# Reading a minibinder's interface with a DUF4404 family protein

A leucine on one of the target's helices lies at the heart of this site, where side chains from both interface helices of the starting binder converge. The target is a DUF4404 family protein from Alcaligenaceae, and the binder is a 67-residue minibinder.

Target sequence: MTIVKSDGGIVDACAEQAALLSKRAHKEALSGAALDAEVAALLDGFRQQIGRSGSDVEPEDVTRKLATRLRLYADTLYDEMPEAKEVLLRLAEGVERQEA

Starting binder: MSERERREEVRDLILEILQILINILLDRFDPNPGSIEEIKRYVKYWYPRLKQSSEEEVVRIMRLLVA

Co-folded model of the target and the binder:
Amino acid sequence: MTIVKSDGGIVDACAEQAALLSKRAHKEALSGAALDAEVAALLDGFRQQIGRSGSDVEPEDVTRKLATRLRLYADTLYDEMPEAKEVLLRLAEGVERQEA
Amino acid sequence: MSERERREEVRDLILEILQILINILLDRFDPNPGSIEEIKRYVKYWYPRLKQSSEEEVVRIMRLLVA
């Protein structure tokens, strides 16, 4: 019997990290250089998690699913929280830019 | 716990409930513009209703989702 690993766990973990940063950005009104640094650090972490995956995970599929979820969060859950929405949209764009 | 902190905790719980809902719906629907739009409508329908709900009701809903 072959155990099939799902890339959903990586997507879930990354999305949770994104939601945590977005909530903090809202509560602290993060902007400017501080926000840039946090977004960059989180994108680097996503890249490592996606790249560290075993051979049964397709990076392009993880990237697409993550970006879709982050944009959905931004457009529904955080639509009225500008700092949080910006974080999510920047993370989604950054993940897609890194998928190569 | 202050009233502000309690409101923030309830808001965070509502967001967590809706994130769980989104995850469930994304697993059930084929990812396409139509299904994404349906998910958006569903979340936009429930979010304001959860905000109007009591803390007890929000906690009850969360327990049902994770049970």
């Amino acid at each position: 019997m072959t155990i099939v690993k799902s890339d959903g766990g990586i997507v879930d973990a990354c999305a949770e990290q994104a939601a945590l940063l977005s909530k903090r950005a809202h509560k602290e009104a993060l902007s400017g250089a501080a926000l840039d640094a946090e977004v960059a650090a989180l994108l680097d972490g996503f890249r490592q998690q996606i790249g560290r995956s075993g051979s049964d995970v397709e990076p392009e599929d993880v990237t697409r699913k993550l970006a879709t979820r982050l944009r959905l969060y931004a457009d529904t859950l955080y639509d009225e929280m500008p700092e949080a929405k910006e974080v999510l949209l920047r993370l989604a764009e950054g993940v897609e830019r890194q998928e190569a | 716990m202050s009233e502000r902190e309690r409101r923030e905790e309830v808001r965070d719980l509502i967001l967590e409930i809706l994130q769980i809902l989104i995850n469930i719906l994304l697993d059930r629907f084929d990812p396409n513009p139509g299904s994404i739009e349906e998910i958006k409508r569903y979340v936009k329908y429930w979010y304001p209703r959860l905000k109007q709900s009591s803390e007890e009701e929000v906690v009850r809903i969360m327990r049902l989702l994770v049970a």

That leucine is Leu77. With the target's Leu72, Tyr73, Thr76 and Tyr78, it forms a largely nonpolar patch bordered by Arg69 and Asp75. All structures and binding outcomes here come from calculation rather than experiment. Each trial makes replacements in the parent sequence, meaning the best binder up to that point.

## Ile22Lys + Tyr47Asn

What happens when the binder takes a lysine in its first helix and an asparagine in its second?

Predicted affinity is far lower, and the pair is dropped. In the parent sequence, Ile22 rests against the target's Leu72, Tyr73 and Leu77, while Tyr47 covers Leu77 and hydrogen-bonds to its backbone. The variant cannot be placed reliably on the target. Burying a charge and losing an aromatic ring are both plausible costs, but this trial cannot separate them.

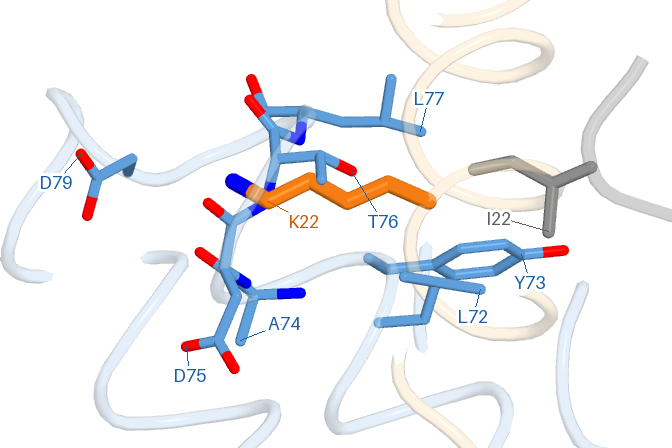
Ile22Lys is laid onto the parent sequence's pose, with the old side chain gray, the new one orange, and target residues including Leu72, Tyr73 and Leu77 blue. Here and below, any dashes link polar atoms that lie close in one sampled model; some don't hold up in repeat predictions, and the text doesn't count them.

## Leu18Phe + Gln19Ala

How does the first helix respond when one side chain grows and its neighbor shrinks?

The variant is predicted to bind worse and is not kept. Phe18 meets the target's Leu77 much as leucine does. Ala19 still touches Tyr73 but gives up the glutamine's contact with Leu77 and its hydrogen bond to Tyr78. Those losses may outweigh a new contact between binder Ile36 and target Thr68, though the phenylalanine could also contribute.

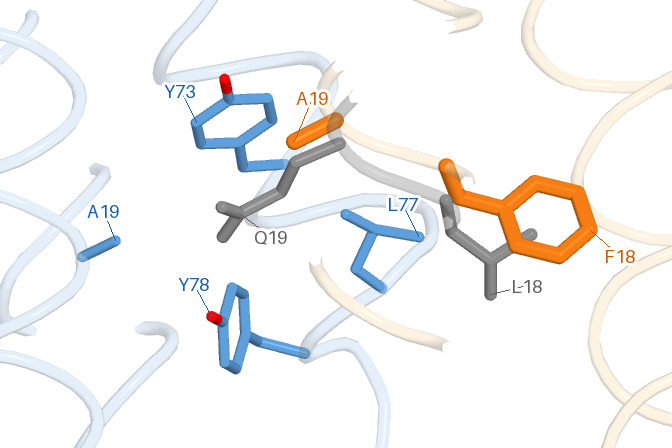
Leu18Phe + Gln19Ala is shown with target Ala19, Tyr73, Leu77 and Tyr78.

## Gln19Asn

What if position 19 keeps its amide on a shorter side chain?

This scores below the parent sequence, so glutamine stays. Asn19 hydrogen-bonds to the target's Tyr73 but no longer reaches Leu77 or Tyr78. Elsewhere, binder Ile36 gains target Thr68, and binder Tyr47 loses its backbone hydrogen bond to Leu77. The glutamine's extra length appears useful for spanning the patch.

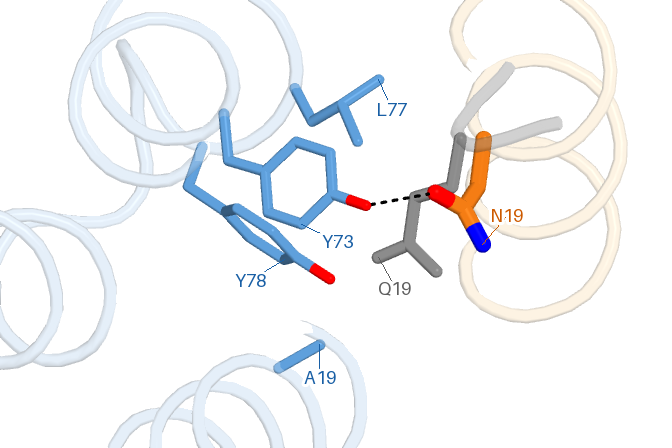
Gln19Asn appears beside target Ala19, Tyr73, Leu77 and Tyr78.

## Leu15Thr

How does a small polar residue fare at position 15 of the first helix?

Threonine is expected to reduce affinity and is set aside. Leu15 lies against the target's Leu77 and Tyr78, whereas Thr15 only grazes them. A new contact between binder Arg11 and target Met81 apparently does not make up for the looser nonpolar fit.

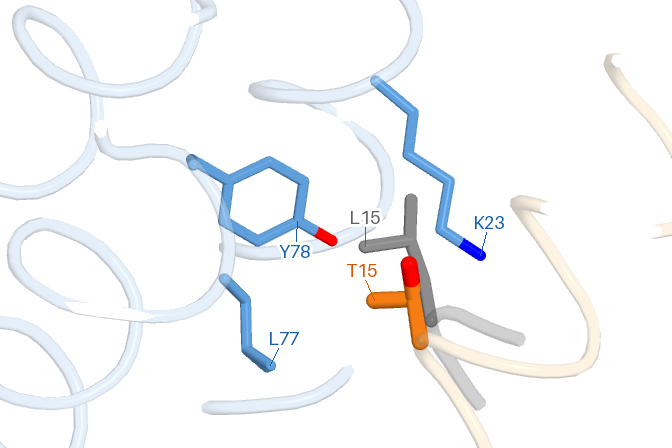
Leu15Thr is drawn with target Lys23, Leu77 and Tyr78.

## Ile39Leu

Does it matter which of two isomers occupies position 39 in the second helix?

It does: leucine ranks lower, and isoleucine remains. Both touch the target's Leu72, but the surroundings change. Binder Leu26 loses Leu72, binder Tyr47 loses its hydrogen bond to Leu77, and binder Asp27 approaches the like-charged target Asp12, although binder Arg11 gains target Met81. Moving the side chain's branch point may shift how the helices sit.

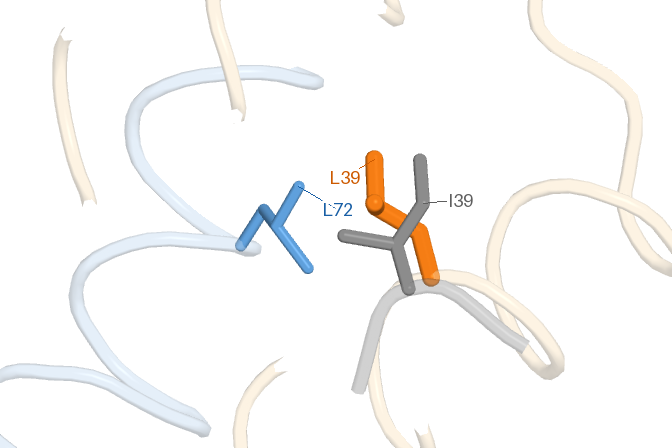
Ile39Leu is shown next to target Leu72.

## Leu15Trp

What does a large aromatic ring do at position 15?

Predicted affinity is lower, so the parent sequence stands. Trp15 touches the target's Lys23, Tyr78 and Met81 but lacks the leucine's contact with Leu77. Reaching the edge of the patch seems a poor exchange for covering its center.

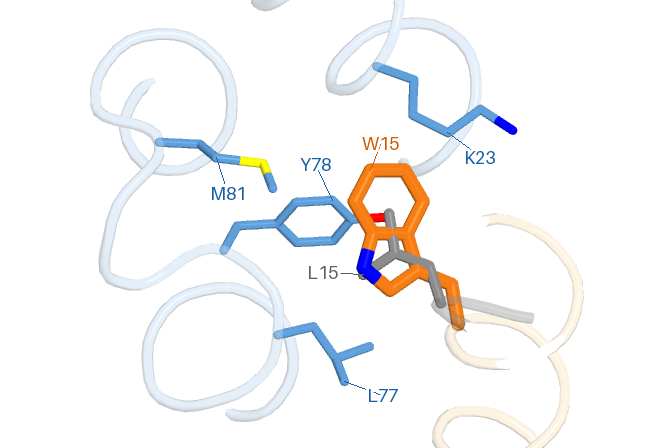
Leu15Trp appears among target Lys23, Leu77, Tyr78 and Met81.

## Leu15Arg

And what of a long, charged side chain at the same position?

Arginine scores about level with leucine and is not adopted. It keeps contact with the target's Leu77 and Tyr78 and adds Met81. Meanwhile, binder Ile36 gains target Thr68, and binder Ile22 loses target Leu72. Arginine's hydrocarbon stem probably stands in for leucine, covering Leu77 as threonine and tryptophan do not.

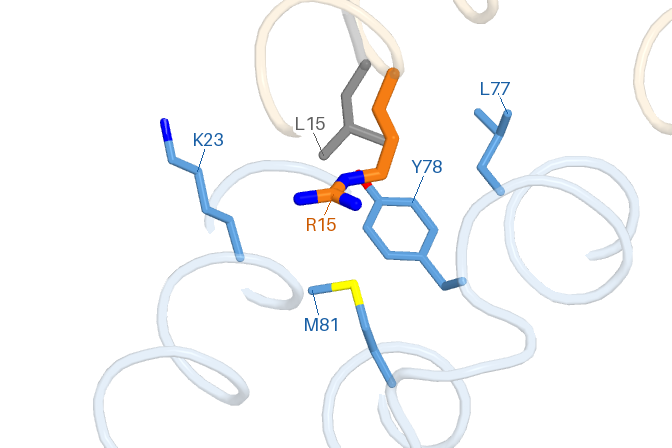
Leu15Arg is drawn beside target Lys23, Leu77, Tyr78 and Met81.

## Leu18Glu

What is the effect of an acid at position 18 in the first helix?

The design is predicted to bind worse, and leucine stays. Glu18 still touches the target's Leu77, so the contacts alone do not explain the drop. One likely cost is drawing a carboxylate away from water to face a nonpolar side chain.

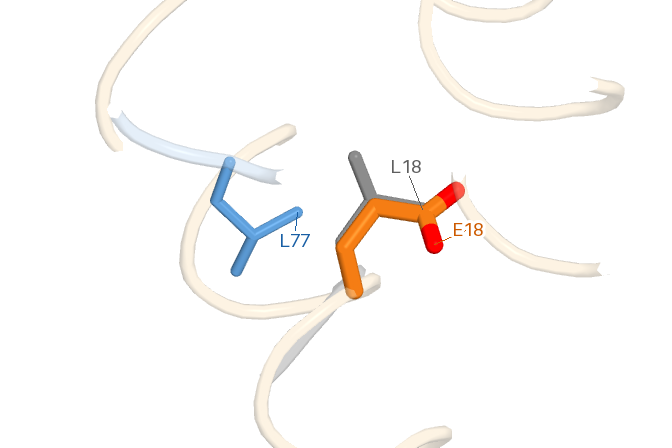
Leu18Glu is shown with target Leu77.

## Ile22Ala + Lys44Arg

What comes of trimming position 22 while exchanging one basic residue for another in the second helix?

Predicted affinity is essentially unchanged, and neither replacement is kept. Ala22 only brushes the target's Leu72 and loses Tyr73 and Leu77. Arg44 retains the lysine's contact with target Thr76 and adds a hydrogen bond to the backbone of Asp75. Binder Asp27 also gains a salt bridge to target Arg69, while binder Tyr47 loses its hydrogen bond. Polar gains may offset nonpolar losses, but neither replacement is tested alone.

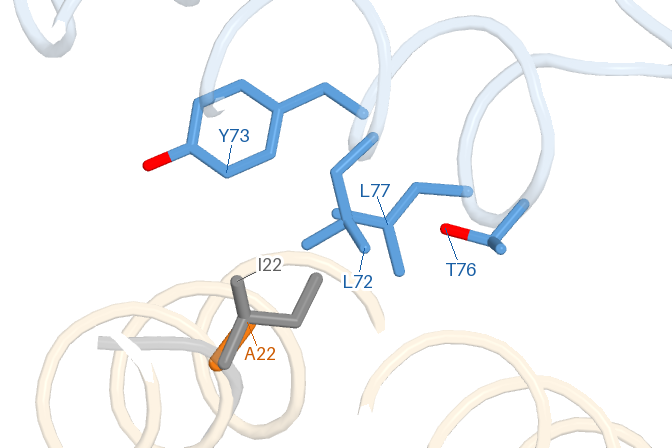
Ile22Ala appears with target Leu72, Tyr73, Thr76 and Leu77.

## Val43His

How does histidine compare with valine at position 43 of the second helix?

It ranks far lower and is discarded. Val43 sits against the target's Thr76, a natural match for the threonine's methyl group. With histidine, no dependable bound arrangement emerges, perhaps because the ring is too bulky or too polar for the space.

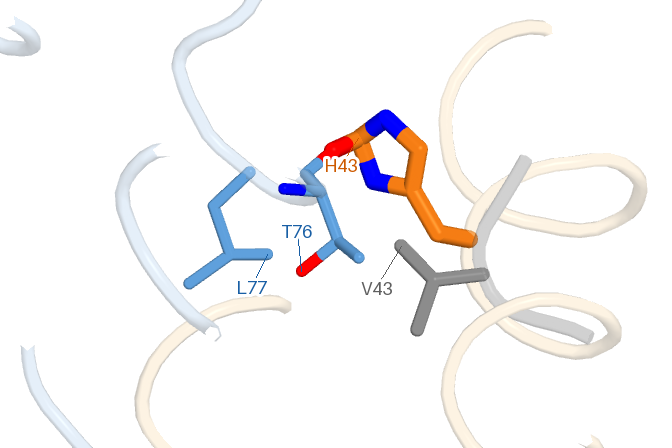
Val43His is drawn near target Thr76 and Leu77.

## Val43Arg

Does a flexible arginine behave differently there?

It too is predicted to bind much worse, so valine remains. The modelled complex is too uncertain to show what becomes of the contact with target Thr76. Together with the histidine result, this suggests a snug spot that suits a compact nonpolar residue.

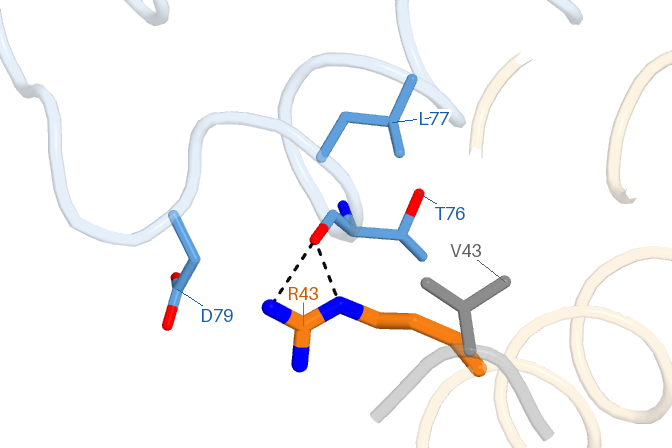
Val43Arg is shown with target Thr76, Leu77 and Asp79.

## Leu15Thr + Val43Asn

What if each helix receives a small polar residue?

The pair scores below the parent sequence and is dropped. Thr15 only skims the target's Thr76, Leu77 and Tyr78, and Asn43, unlike valine, has no lasting partner. Binder Leu18 shifts from Leu77 to Thr76, binder Gln19 loses Leu77 and Tyr78, and binder Arg11 picks up target Tyr78 and a salt bridge to Glu80. Since Leu15Thr ranks lower even alone, asparagine's share is unclear.

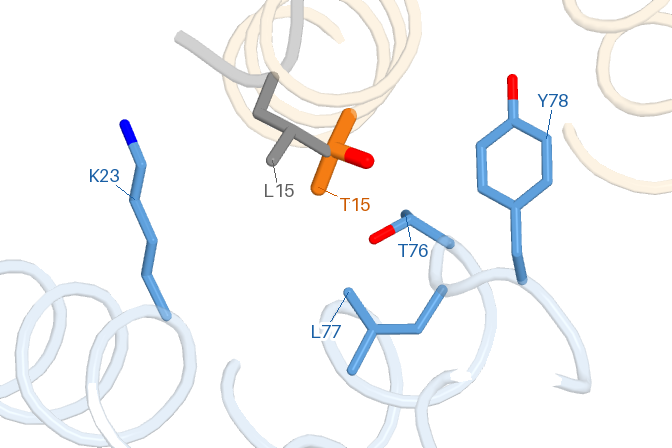
Leu15Thr appears beside target Lys23, Thr76, Leu77 and Tyr78.

## Lys40Ala

What follows when the second helix's Lys40 is cut back to alanine?

The replacement is expected to reduce affinity sharply and is not kept. Lys40 lays its stem along the target's Leu72 and Thr76 and forms a salt bridge with Asp75. Alanine has neither that reach nor that charge, which may be why the variant finds no convincing position on the target.

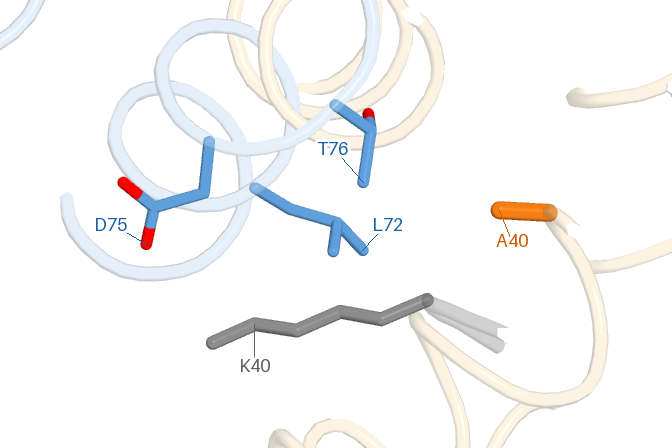
Lys40Ala is laid onto the parent sequence's pose, with target Leu72, Asp75 and Thr76.

## Arg11Leu

How does exchanging a charge for a nonpolar group play out early in the first helix?

The variant is predicted to bind better and becomes the parent sequence. Arginine and leucine both make only glancing contact with Met81, in a target loop, so the contacts do not explain the gain. Leucine may be a more compatible neighbor for methionine, or may benefit the binder's own fold.

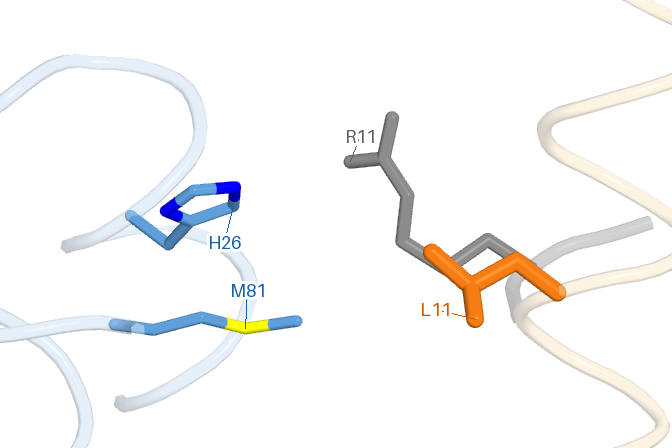
Arg11Leu is drawn with target His26 and Met81.

## Pro31Asp

What does an acid do in the loop joining the binder's interface helices?

Predicted affinity is higher, and Pro31Asp joins Arg11Leu in the parent sequence. Proline scarcely reaches the target's Arg64 and Thr68, whereas aspartate forms a salt bridge with Arg64. The gain probably comes from pairing charges beyond the nonpolar patch.

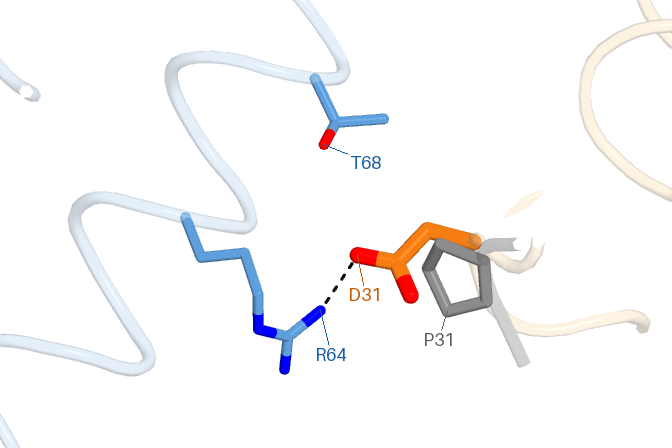
Pro31Asp is shown beside target Arg64 and Thr68.

## Tyr42Thr

What changes when the second helix trades the ring at position 42 for threonine?

The design ranks about the same, and tyrosine is retained. Neither side chain touches the target consistently, which fits the neutral result. A salt bridge appears between binder Glu16 and target Lys23 without any evident net benefit.

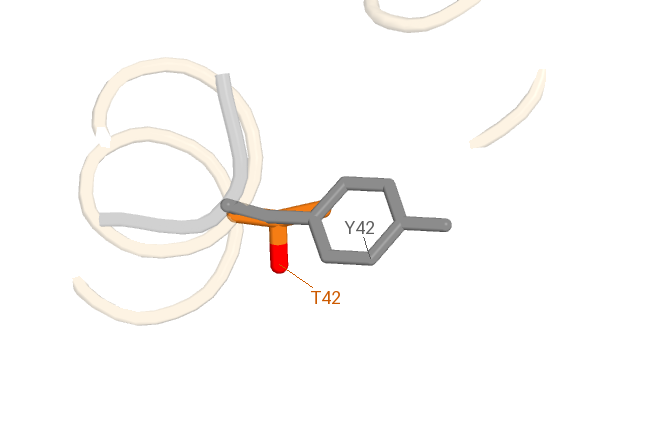
Tyr42Thr is shown with no target residue near enough to draw.

## Asn23Asp + Ile24Arg

How does the first helix fare with a new acid and a new base side by side?

The pair is expected to enhance affinity, and both replacements enter the parent sequence. Asn23 hydrogen-bonds to the target's Arg69 and Tyr73. Asp23 keeps the Tyr73 bond and still lies against Arg69, now forming a salt bridge with it. Binder Gln19 gains a hydrogen bond to target Glu16 and leaves Leu77. Position 24 has no persistent target contact before or after, so the salt bridge is a plausible cause, but an indirect contribution from Arg24 cannot be excluded.

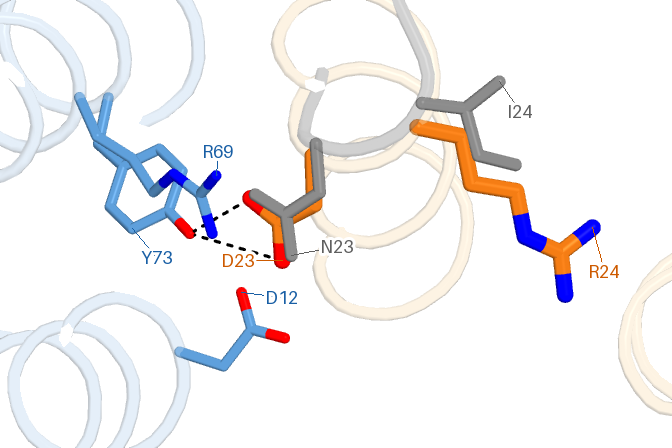
Asn23Asp + Ile24Arg appears with target Asp12, Arg69 and Tyr73.

## Asp23His

What happens if histidine then takes position 23?

It scores below the parent sequence, so aspartate stays. His23 hydrogen-bonds to the target's Asp12 but abandons Arg69 and Tyr73. Binder Asp27 escapes the like charge of target Asp12 yet loses its own salt bridge to Arg69, and binder Gln19 turns from target Glu16 back to Leu77 and Tyr78. Losing the charge pairing around Arg69 seems to outweigh these gains.

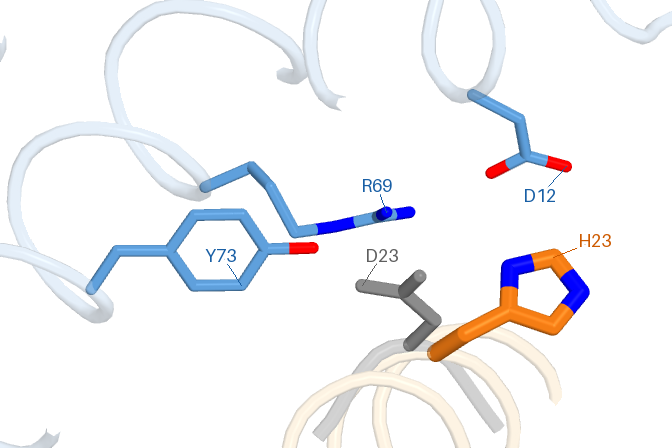
Asp23His is drawn with target Asp12, Arg69 and Tyr73.

## Arg11Leu + Asn23Asp + Ile24Arg + Pro31Asp

The best design overall carries these four replacements. It is predicted to bind far better than the starting binder, and its interface is modelled with confidence.

Final binder: MSERERREEVLDLILEILQILIDRLLDRFDDNPGSIEEIKRYVKYWYPRLKQSSEEEVVRIMRLLVA

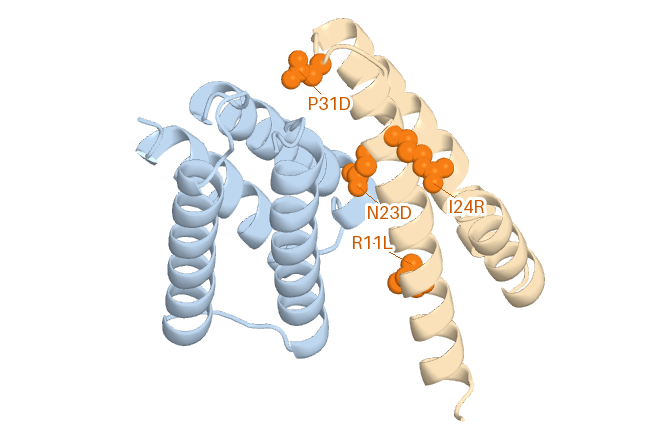
The whole final complex shows the target in pale blue and the binder in pale orange, with side chains that differ from the start as orange spheres.

## What does this target want from a binder?

The predictions favor close, mostly nonpolar cover over the target's Leu72, Tyr73, Thr76, Leu77 and Tyr78. The binder supplies it through Leu15, Leu18, Ile22 and Leu26 on the first helix and Ile39, Val43 and Tyr47 on the second. Position 15 does best with a side chain that reaches both Leu77 and Tyr78, position 19 with glutamine's length, position 39 with isoleucine over leucine, and position 43 with compact valine.

Around that patch, they favor complementary charges: binder Lys40 facing target Asp75, binder Asp23 and Asp27 facing target Arg69, and binder Asp31 facing target Arg64. At the binder's peripheral position 11, leucine is preferred to arginine for reasons that remain unclear.

The predictions argue most strongly against large polar residues at binder position 43, alanine at 40, and Ile22Lys + Tyr47Asn, although alanine at 22 is tolerated alongside Lys44Arg. They also disfavor threonine or tryptophan at 15, glutamate at 18 and histidine at 23.